# A nanobody against an ABM domain-containing protein

Target, an ABM domain-containing protein: MTEVLEITTLQLAGGLTAADFIDANTDINAYLRRQPGFRWRRIVQREDRTILDIVAYDDLARARAGAAGITGEMGDSPVHDTIDHSTVDWQMTTVLQHVEGPRR

Starting nanobody (both chains are numbered sequentially): QVQLQESGGGSVQAGGSLTLSCAASGYTGSFIIIGWFRQAPGKENEGVAAIYTRGGDTTYADSVKGRFTISRDNAKDTVYLRMNSLKPEDTAIYYCASTFSFNLDSKEAAYWGQGTQVTVSS

Predicted complex (target, then binder):
């Protein structure tokens, strides 16, 4: 099994903030915790306010199933209206190396 | 159970018009982005148009811009592709799909329809 990152780059819909996007993701986070092979999610923002949404899964099949449910089962989520869909870049990537930091 | 079903394909002469339909079923929410894709014999799949079903934003491939119009009817969970000024090079199997972005070059989709044939004669 090779870990896969689903990486989504997006701009928020006009007038919305990163906090609005995070709040709108509450139901998505619950959905992801239920998905087989879900590992972790990190949502980050660049200085130009672009959002990168990174979701890790056990493998590509799990990632595709998880992503499909976002557009299907979670189609009524408020998150979808927070996104300027014309700006979305969506990629599935294979992790070549993972290095864990020391425990503290 | 989510399903997408195309209809409205057929044969027309160059310059004619057709309207394709993509009906969604087995789903209580909304598909977020519906795209139309086409595959001509011996060619790769290409994106034609896409619509954000909740807000109505659209995008089109350069090859069809000004001739094709994508639209939605939320009451019927149906997306339409109105194709005007058809050319022989528009001949293809047309598929609708629930996609992840407006990027018409991406061929990743959560769900695909079975396809409907459009044939444009000289």
């Amino acid at each position: 099994m090779t870990e896969v990152l689903e990486i989504t780059t997006l701009q928020l819909a006009g007038g919305l903030t990163a906090a609005d996007f995070i709040d709108a993701n509450t139901d998505i986070n619950a959905y992801l915790r239920r998905q087989p092979g879900f590992r972790w999610r990190r949502i980050v923002q660049r200085e130009d306010r672009t959002i990168l949404d990174i979701v890790a899964y056990d493998d590509l099949a799990r990632a595709r199933a998880g992503a499909a449910g976002i557009t299907g089962e979670m189609g009524d989520s408020p998150v979808h209206d927070t996104i300027d869909h014309s700006t979305v870049d969506w990629q599935m990537t294979t992790v070549l190396q993972h290095v864990e930091g020391p425990r503290r | 159970q989510v399903q997408l079903q195309e209809s409205g394909g057929g044969s027309v002469q160059a310059g004619g018009s057709l309207t394709l339909s993509c009906a969604a079923s087995g789903y209580t929410g909304s598909f977020i982005i519906i795209g139309w894709f086409r595959q001509a014999p011996g060619k790769e799949n290409e994106g034609v148009a896409a619509i954000y079903t909740r807000g109505g934003d659209t995008t089109y491939a350069d090859s069809v811009k000004g001739r094709f119009t994508i639209s939605r009817d939320n009451a019927k969970d149906t997306v339409y592709l109105r194709m005007n000024s058809l050319k022989p090079e528009d001949t293809a199997i047309y598929y609708c799909a629930s996609t992840f972005s407006f990027n018409l070059d991406s061929k990743e989709a959560a769900y695909w329809g079975q396809g409907t044939q459009v044939t444009v004669s000289s």

All structures and binding outcomes described here were computed, and none was measured.

## CDR1, CDR3 and the target helix around Ala68

With Gly29→Arg and Ala110→Leu, predicted binding improved. In CDR3, Ala110 had reached only the target's Ala68. Leucine also lay against target Ala67 and Trp90, a nonpolar patch suited to a branched hydrocarbon, and its backbone hydrogen-bonded to target Arg64. Arg29 in CDR1 found no stable partner, so the leucine was the likelier contributor. This variant became the parent sequence.

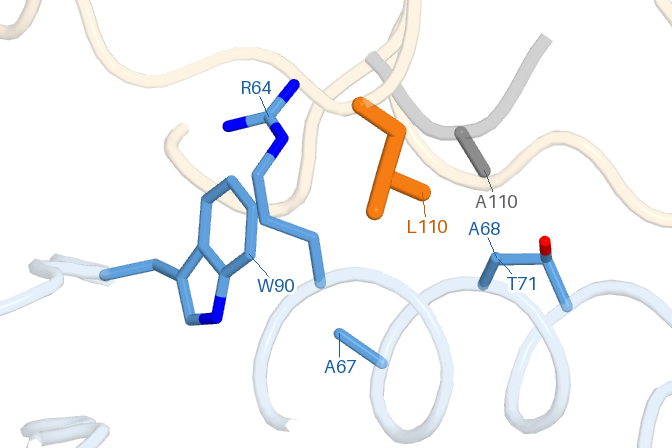
Ala110→Leu beside target Arg64, Ala67, Ala68 and Trp90, with the old side chain gray, the new one orange and target residues blue. Each close-up shows one of several predicted models, with close polar atoms joined by dashes; the description keeps to bonds found in a majority of the models.

The Ser30→Gln, Leu110→Asp variant was predicted to bind far more weakly than the parent sequence. No reliable complex emerged, so its contacts could not be read. Ser30 had rested on target Thr71, and Leu110 on the nonpolar patch. Burying a carboxylate there would probably be costly, although the glutamine could not be cleared of blame. Neither mutation was kept.

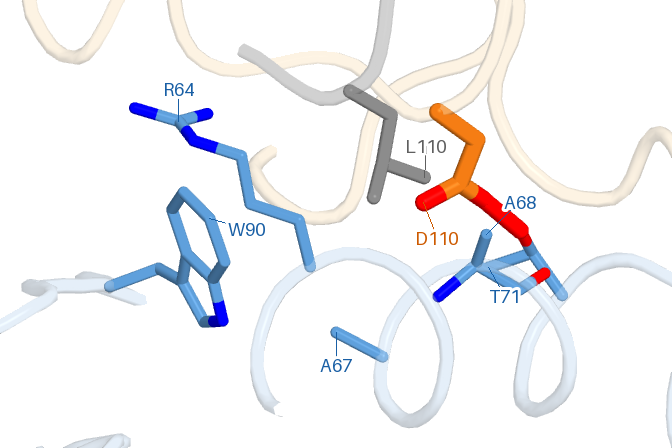
Leu110→Asp with target Arg64, Ala67, Ala68 and Trp90.

## The CDR loops and the target strand around Trp90

As for Tyr52→Leu, Asp57→Glu and Ser106→Arg, the nanobody ended up with better predicted binding. In CDR2, Leu52 kept the tyrosine's contact with target His85 and added Ser86. Asp57 had sat near the like charge of target Asp84, whereas Glu57 made no lasting contact. In CDR3, Ser106 had only grazed the target strand, but arginine formed a salt bridge with its Asp89 and a hydrogen bond with Gln91. Any of these could have helped, and all passed into the parent sequence.

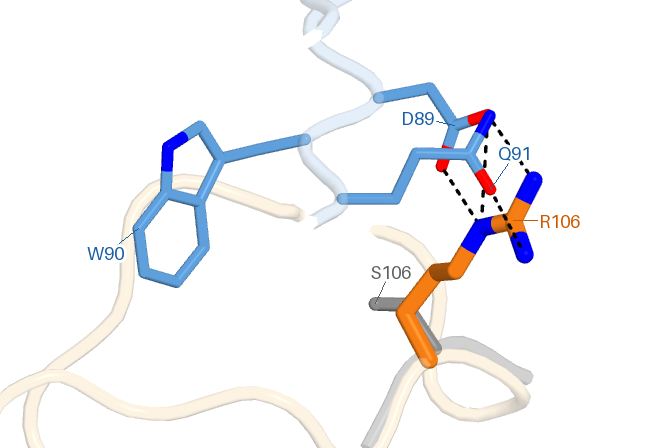
Ser106→Arg beside target Asp89, Trp90 and Gln91.

With Phe102→Leu, Arg106→Asn and Ala109→Pro, modelled binding weakened. Phe102 had paired its backbone with that of target Val88, while Leu102 paired with His85 instead. Asn106 hydrogen-bonded to target Asp89 but gave up the salt bridge and the Gln91 contact. Pro109 lost alanine's backbone bond to target Arg64. Together these changes suggested that CDR3 had slipped along the target, and the parent sequence was retained.

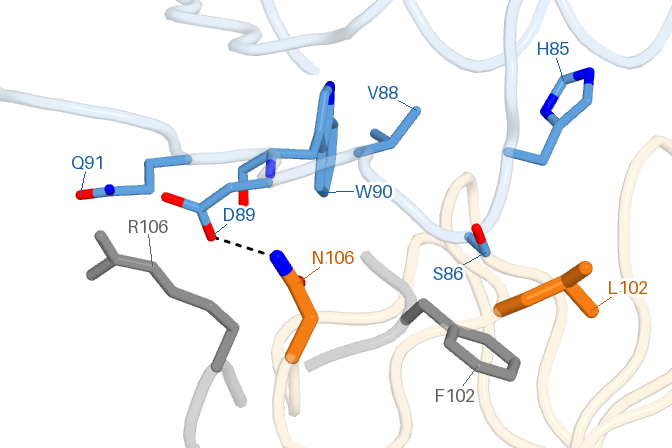
Arg106→Asn and Phe102→Leu near target His85, Val88, Asp89 and Gln91.

The Arg29→Gly, Ser101→Pro variant was a far weaker predicted binder than the parent sequence. Arg29 had by now formed a salt bridge with target Asp76, which glycine could not replace. Pro101 lay against target Asp89 and Trp90 but lacked the hydroxyl that let serine bond to the Trp90 backbone. The neighbouring Phe102 also lost its pairing with target Val88. Both mutations were discarded.

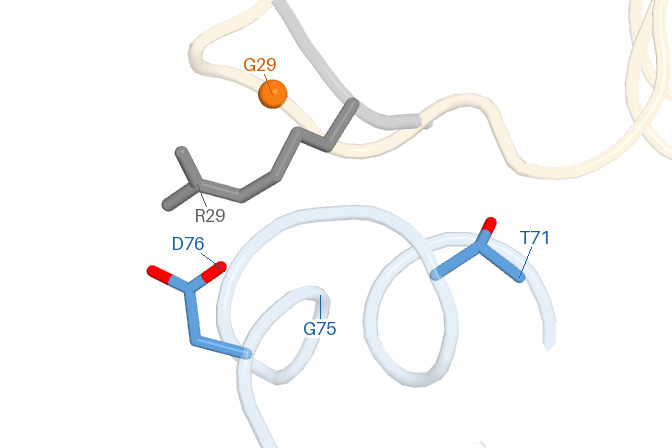
Arg29→Gly near target Thr71, Gly75 and Asp76.

As for Ile32→Tyr, Phe102→Ile and Glu108→Gly, the nanobody was expected to bind far worse, and its position on the target shifted. Tyr32 touched target Thr71 as isoleucine had. Ile102 kept contact with target Ser86 but lost the backbone bond to Val88. Gly108 gave up glutamate's salt bridge with target Arg64 and most of its packing against Trp90 and Met92. The loss of these CDR3 anchors plausibly explained the decline, and the parent sequence stood.

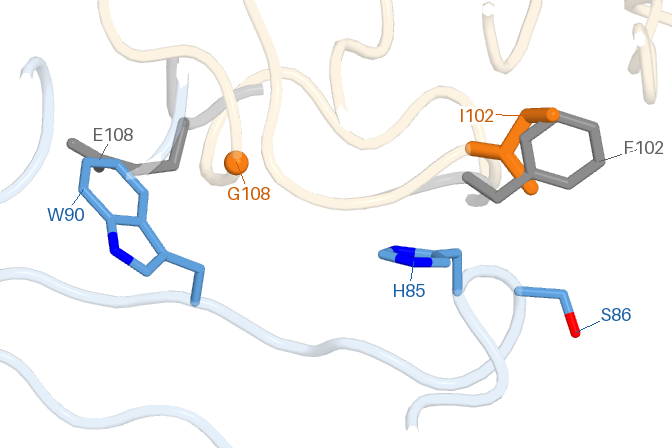
Glu108→Gly and Phe102→Ile near target His85, Ser86 and Trp90, with the old binder laid onto the new pose.

With Ile32→Gln and Ser101→Tyr, predicted binding weakened sharply. Gln32 preserved the contact with target Thr71. Tyr101 leaned on target Val88 and Trp90, but serine's hydrogen bond disappeared, as did the bond from Phe102 to target Val88. Added bulk apparently could not stand in for a short polar link to the strand. The variant was dropped.

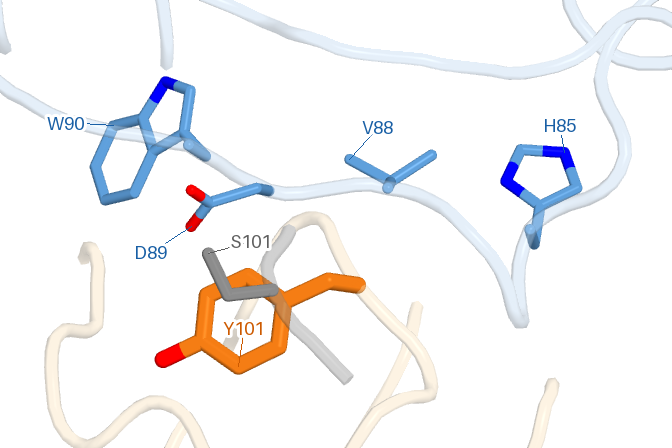
Ser101→Tyr beside target Val88, Asp89 and Trp90.

## The patch formed by target Ala67, Ala68 and Trp90

The Leu52→Ile, Leu110→Gln variant was predicted to bind about as well as the parent sequence. Ile52 covered target His85 and Ser86 just as leucine had. Gln110 no longer reached target Ala67 but still lay against Ala68 and Trp90. The patch thus seemed to tolerate an uncharged polar side chain of sufficient length. The parent sequence remained unchanged.

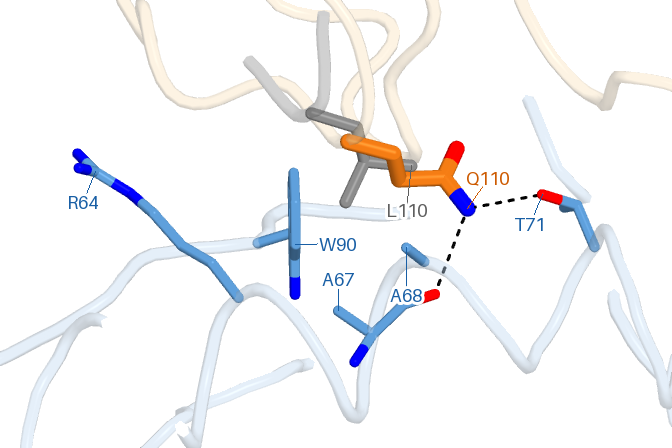
Leu110→Gln beside target Ala67, Ala68 and Trp90.

As for Phe102→Leu and Leu110→Ala, the nanobody ended up with worse predicted binding and a shifted pose. Leu102 again exchanged the backbone bond to target Val88 for one to His85. Ala110 touched only target Ala68, relinquishing Ala67 and Trp90. A slipped loop and an underfilled patch may both have contributed, and neither mutation was adopted.

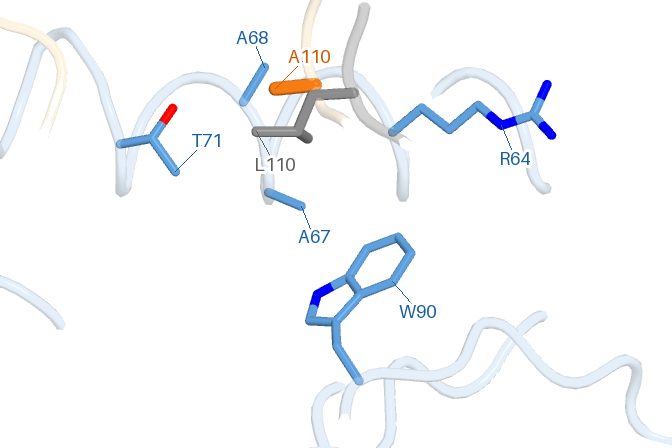
Leu110→Ala beside target Ala67, Ala68 and Trp90.

## CDR1 near target Thr71 and the flank of CDR3

With Ser30→Arg and Arg106→Asn, predicted binding improved. Ser30 had held no stable contact, whereas Arg30 paired its backbone with target Thr71 and stretched across Gly75 and His80. Asn106 traded the salt bridge and Gln91 contact for hydrogen bonds to target Asp89 and the Trp90 backbone. Asparagine had also appeared in a weaker variant, so its value probably depended on its neighbours, or the gain came from Arg30. This became the parent sequence.

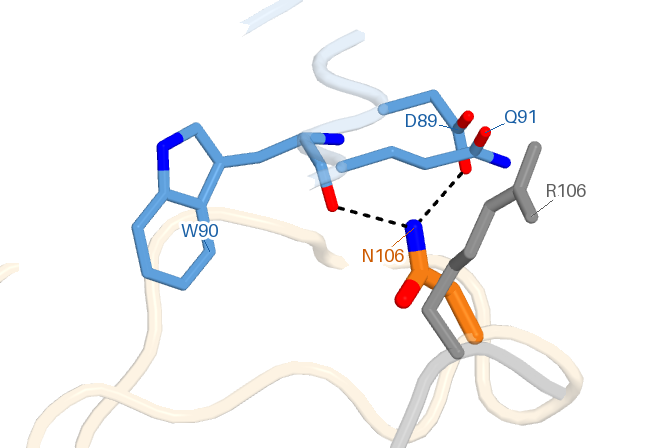
Arg106→Asn beside target Asp89, Trp90 and Gln91.

The Arg29→Gly, Ala109→Pro variant was a far weaker binder than the parent sequence in the model. Gly29 lost arginine's salt bridge with target Asp76, its backbone bond to Thr71 and its close contact with Gly72. Pro109 kept the backbone bond to target Arg64, but the adjacent Glu108 lost its salt bridge to that residue, perhaps because proline constrained the loop. Neither mutation was carried forward.

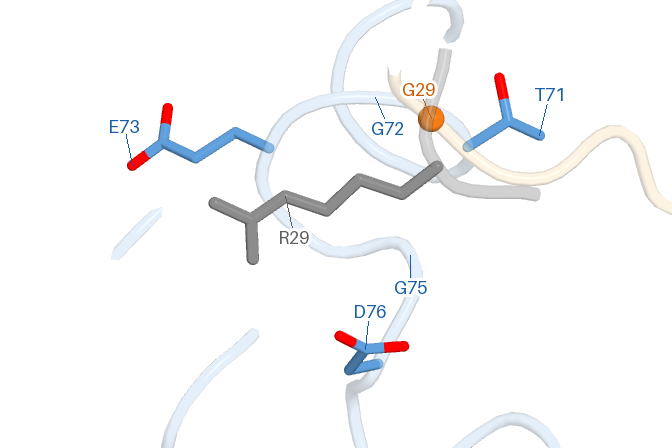
Arg29→Gly near target Thr71, Gly72 and Asp76.

## The surfaces around target Ile70 and His85

As for Phe100→Trp, Ser101→Thr and Tyr111→Trp, the nanobody was predicted to bind far worse. Trp100 met target Ile70, Thr71 and Trp90, as phenylalanine had, and Trp111 settled against target Ala68, which tyrosine had only brushed. Thr101 bonded to target Asp89 and the Val88 backbone instead of the Trp90 backbone. These contacts did not readily explain so large a decline. The parent sequence was kept.

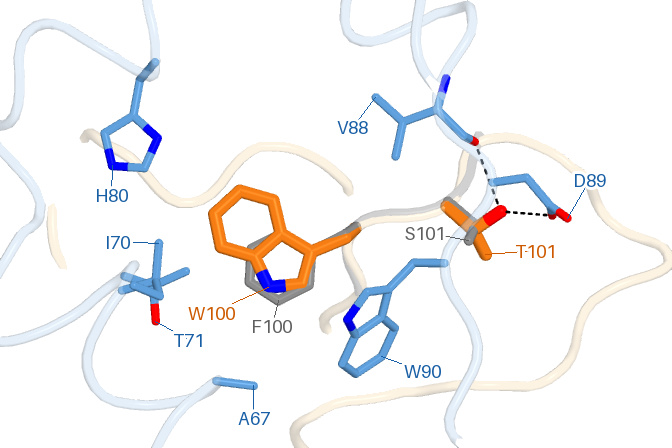
Phe100→Trp and Ser101→Thr near target Ile70, Thr71, Val88, Asp89 and Trp90.

With Leu52→Gly and Glu57→Asp, computed binding weakened. Glycine left target His85 and Ser86 without leucine's cover. Asp57 touched target Ser86 more firmly than glutamate had but brought a negative charge back near target Asp84. The nearby salt bridge from Arg54 to target Asp81 also broke. Lost packing and charge repulsion were both plausible causes, and the variant was set aside.

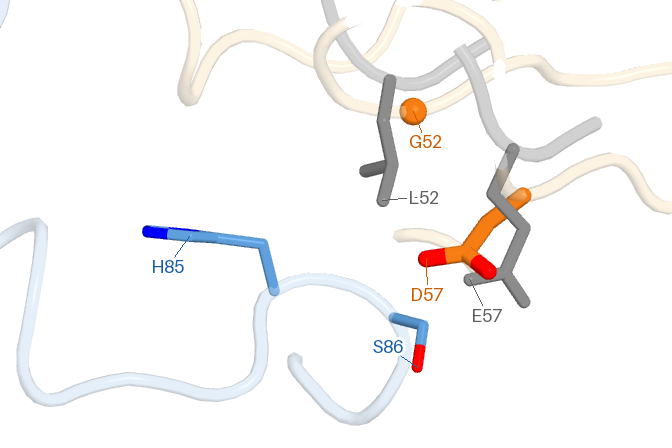
Leu52→Gly and Glu57→Asp beside target His85 and Ser86.

The Phe100→Met, Leu110→Asp variant was expected to bind far more weakly than the parent sequence, and no dependable pose was found. Both original residues had packed against target Trp90. Methionine lacked the flat ring, and aspartate again introduced charge where the target was nonpolar. Their effects could not be separated, and neither was kept.

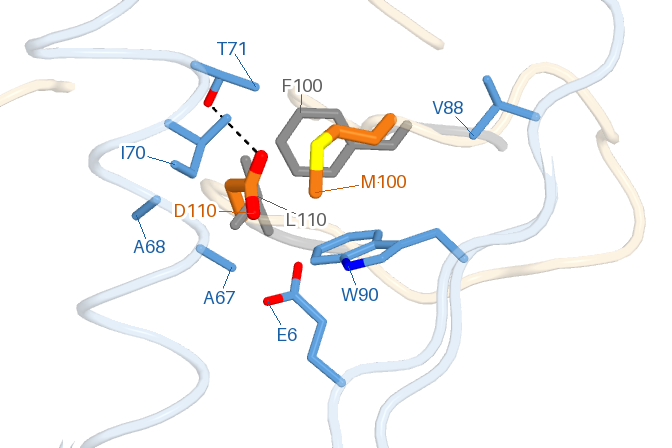
Phe100→Met and Leu110→Asp with target Ala67, Ala68, Ile70, Thr71 and Trp90.

As for Phe100→Arg, Ala109→Gln and Leu110→Ser, the nanobody ended up with far worse predicted binding and no trustworthy pose. Ala109 had bonded to target Arg64 through its backbone, which glutamine could in principle also do. Replacing Phe100 and Leu110 with a charged and a small polar residue more probably undid the nonpolar centre of the interface. The parent sequence stood.

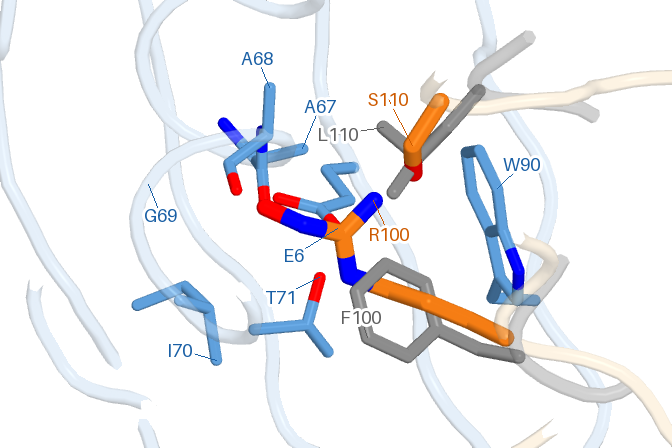
Phe100→Arg and Leu110→Ser with target Ala67, Ala68, Ile70, Thr71 and Trp90.

With Phe100→Trp and Leu110→Gly, predicted binding fell steeply, and the complex could not be modelled with confidence. Glycine offered no side chain to cover target Ala67, Ala68 and Trp90, and the larger ring at nanobody position 100 apparently did not compensate. These mutations were discarded.

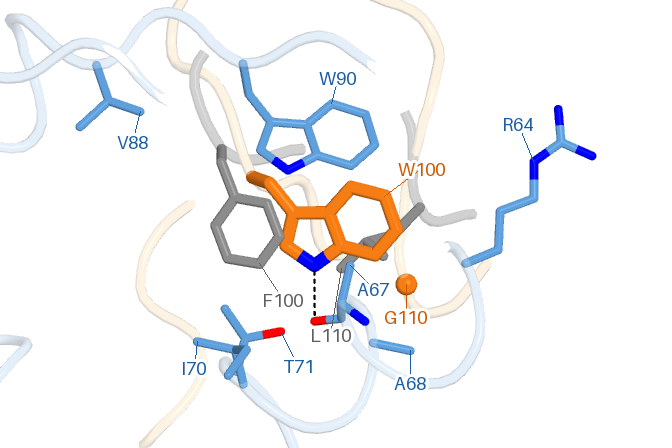
Phe100→Trp and Leu110→Gly with target Ala67, Ala68, Ile70, Thr71 and Trp90.

## What the target wants from a binder

The best design carried Gly29→Arg, Ser30→Arg, Tyr52→Leu, Asp57→Glu, Ser106→Asn and Ala110→Leu. Its interface was confidently modelled, and it was predicted to bind far better than the starting nanobody.

Its sequence was: QVQLQESGGGSVQAGGSLTLSCAASGYTRRFIIIGWFRQAPGKENEGVAAILTRGGETTYADSVKGRFTISRDNAKDTVYLRMNSLKPEDTAIYYCASTFSFNLDNKEALYWGQGTQVTVSS

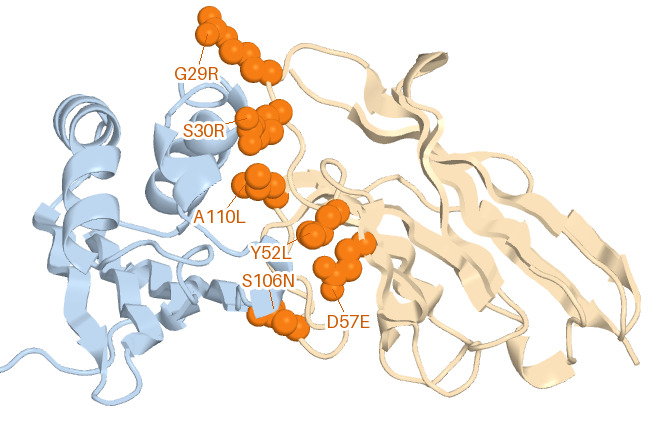
The final complex, with the target pale blue, the nanobody pale orange and side chains that differ from the start as orange spheres.

Every variant combined mutations, so individual preferences remained inferences. The predictions favored a nonpolar centre, with the nanobody's Phe100 on target Ile70, Thr71 and Trp90 and its Leu110 on target Ala67, Ala68 and Trp90. Glutamine appeared tolerable at position 110.

Along the target strand, they favored Ser101 bonding to the target's Trp90 backbone, Phe102 pairing with target Val88, and asparagine or arginine at position 106 engaging target Asp89. Glu108 and the backbone of Ala109 held target Arg64. At the periphery, they favored Arg29 near target Asp76, Arg30 across target Gly75 and His80, Arg54 against target Asp81, and leucine or isoleucine at position 52 over target His85 and Ser86.

The predictions disfavored variants that replaced Phe100, Ser101 or Phe102, or that put a small or acidic residue at position 110. They also argued against glycine at nanobody positions 29, 52 or 108, proline at 109, and an aspartate at 57 close to target Asp84.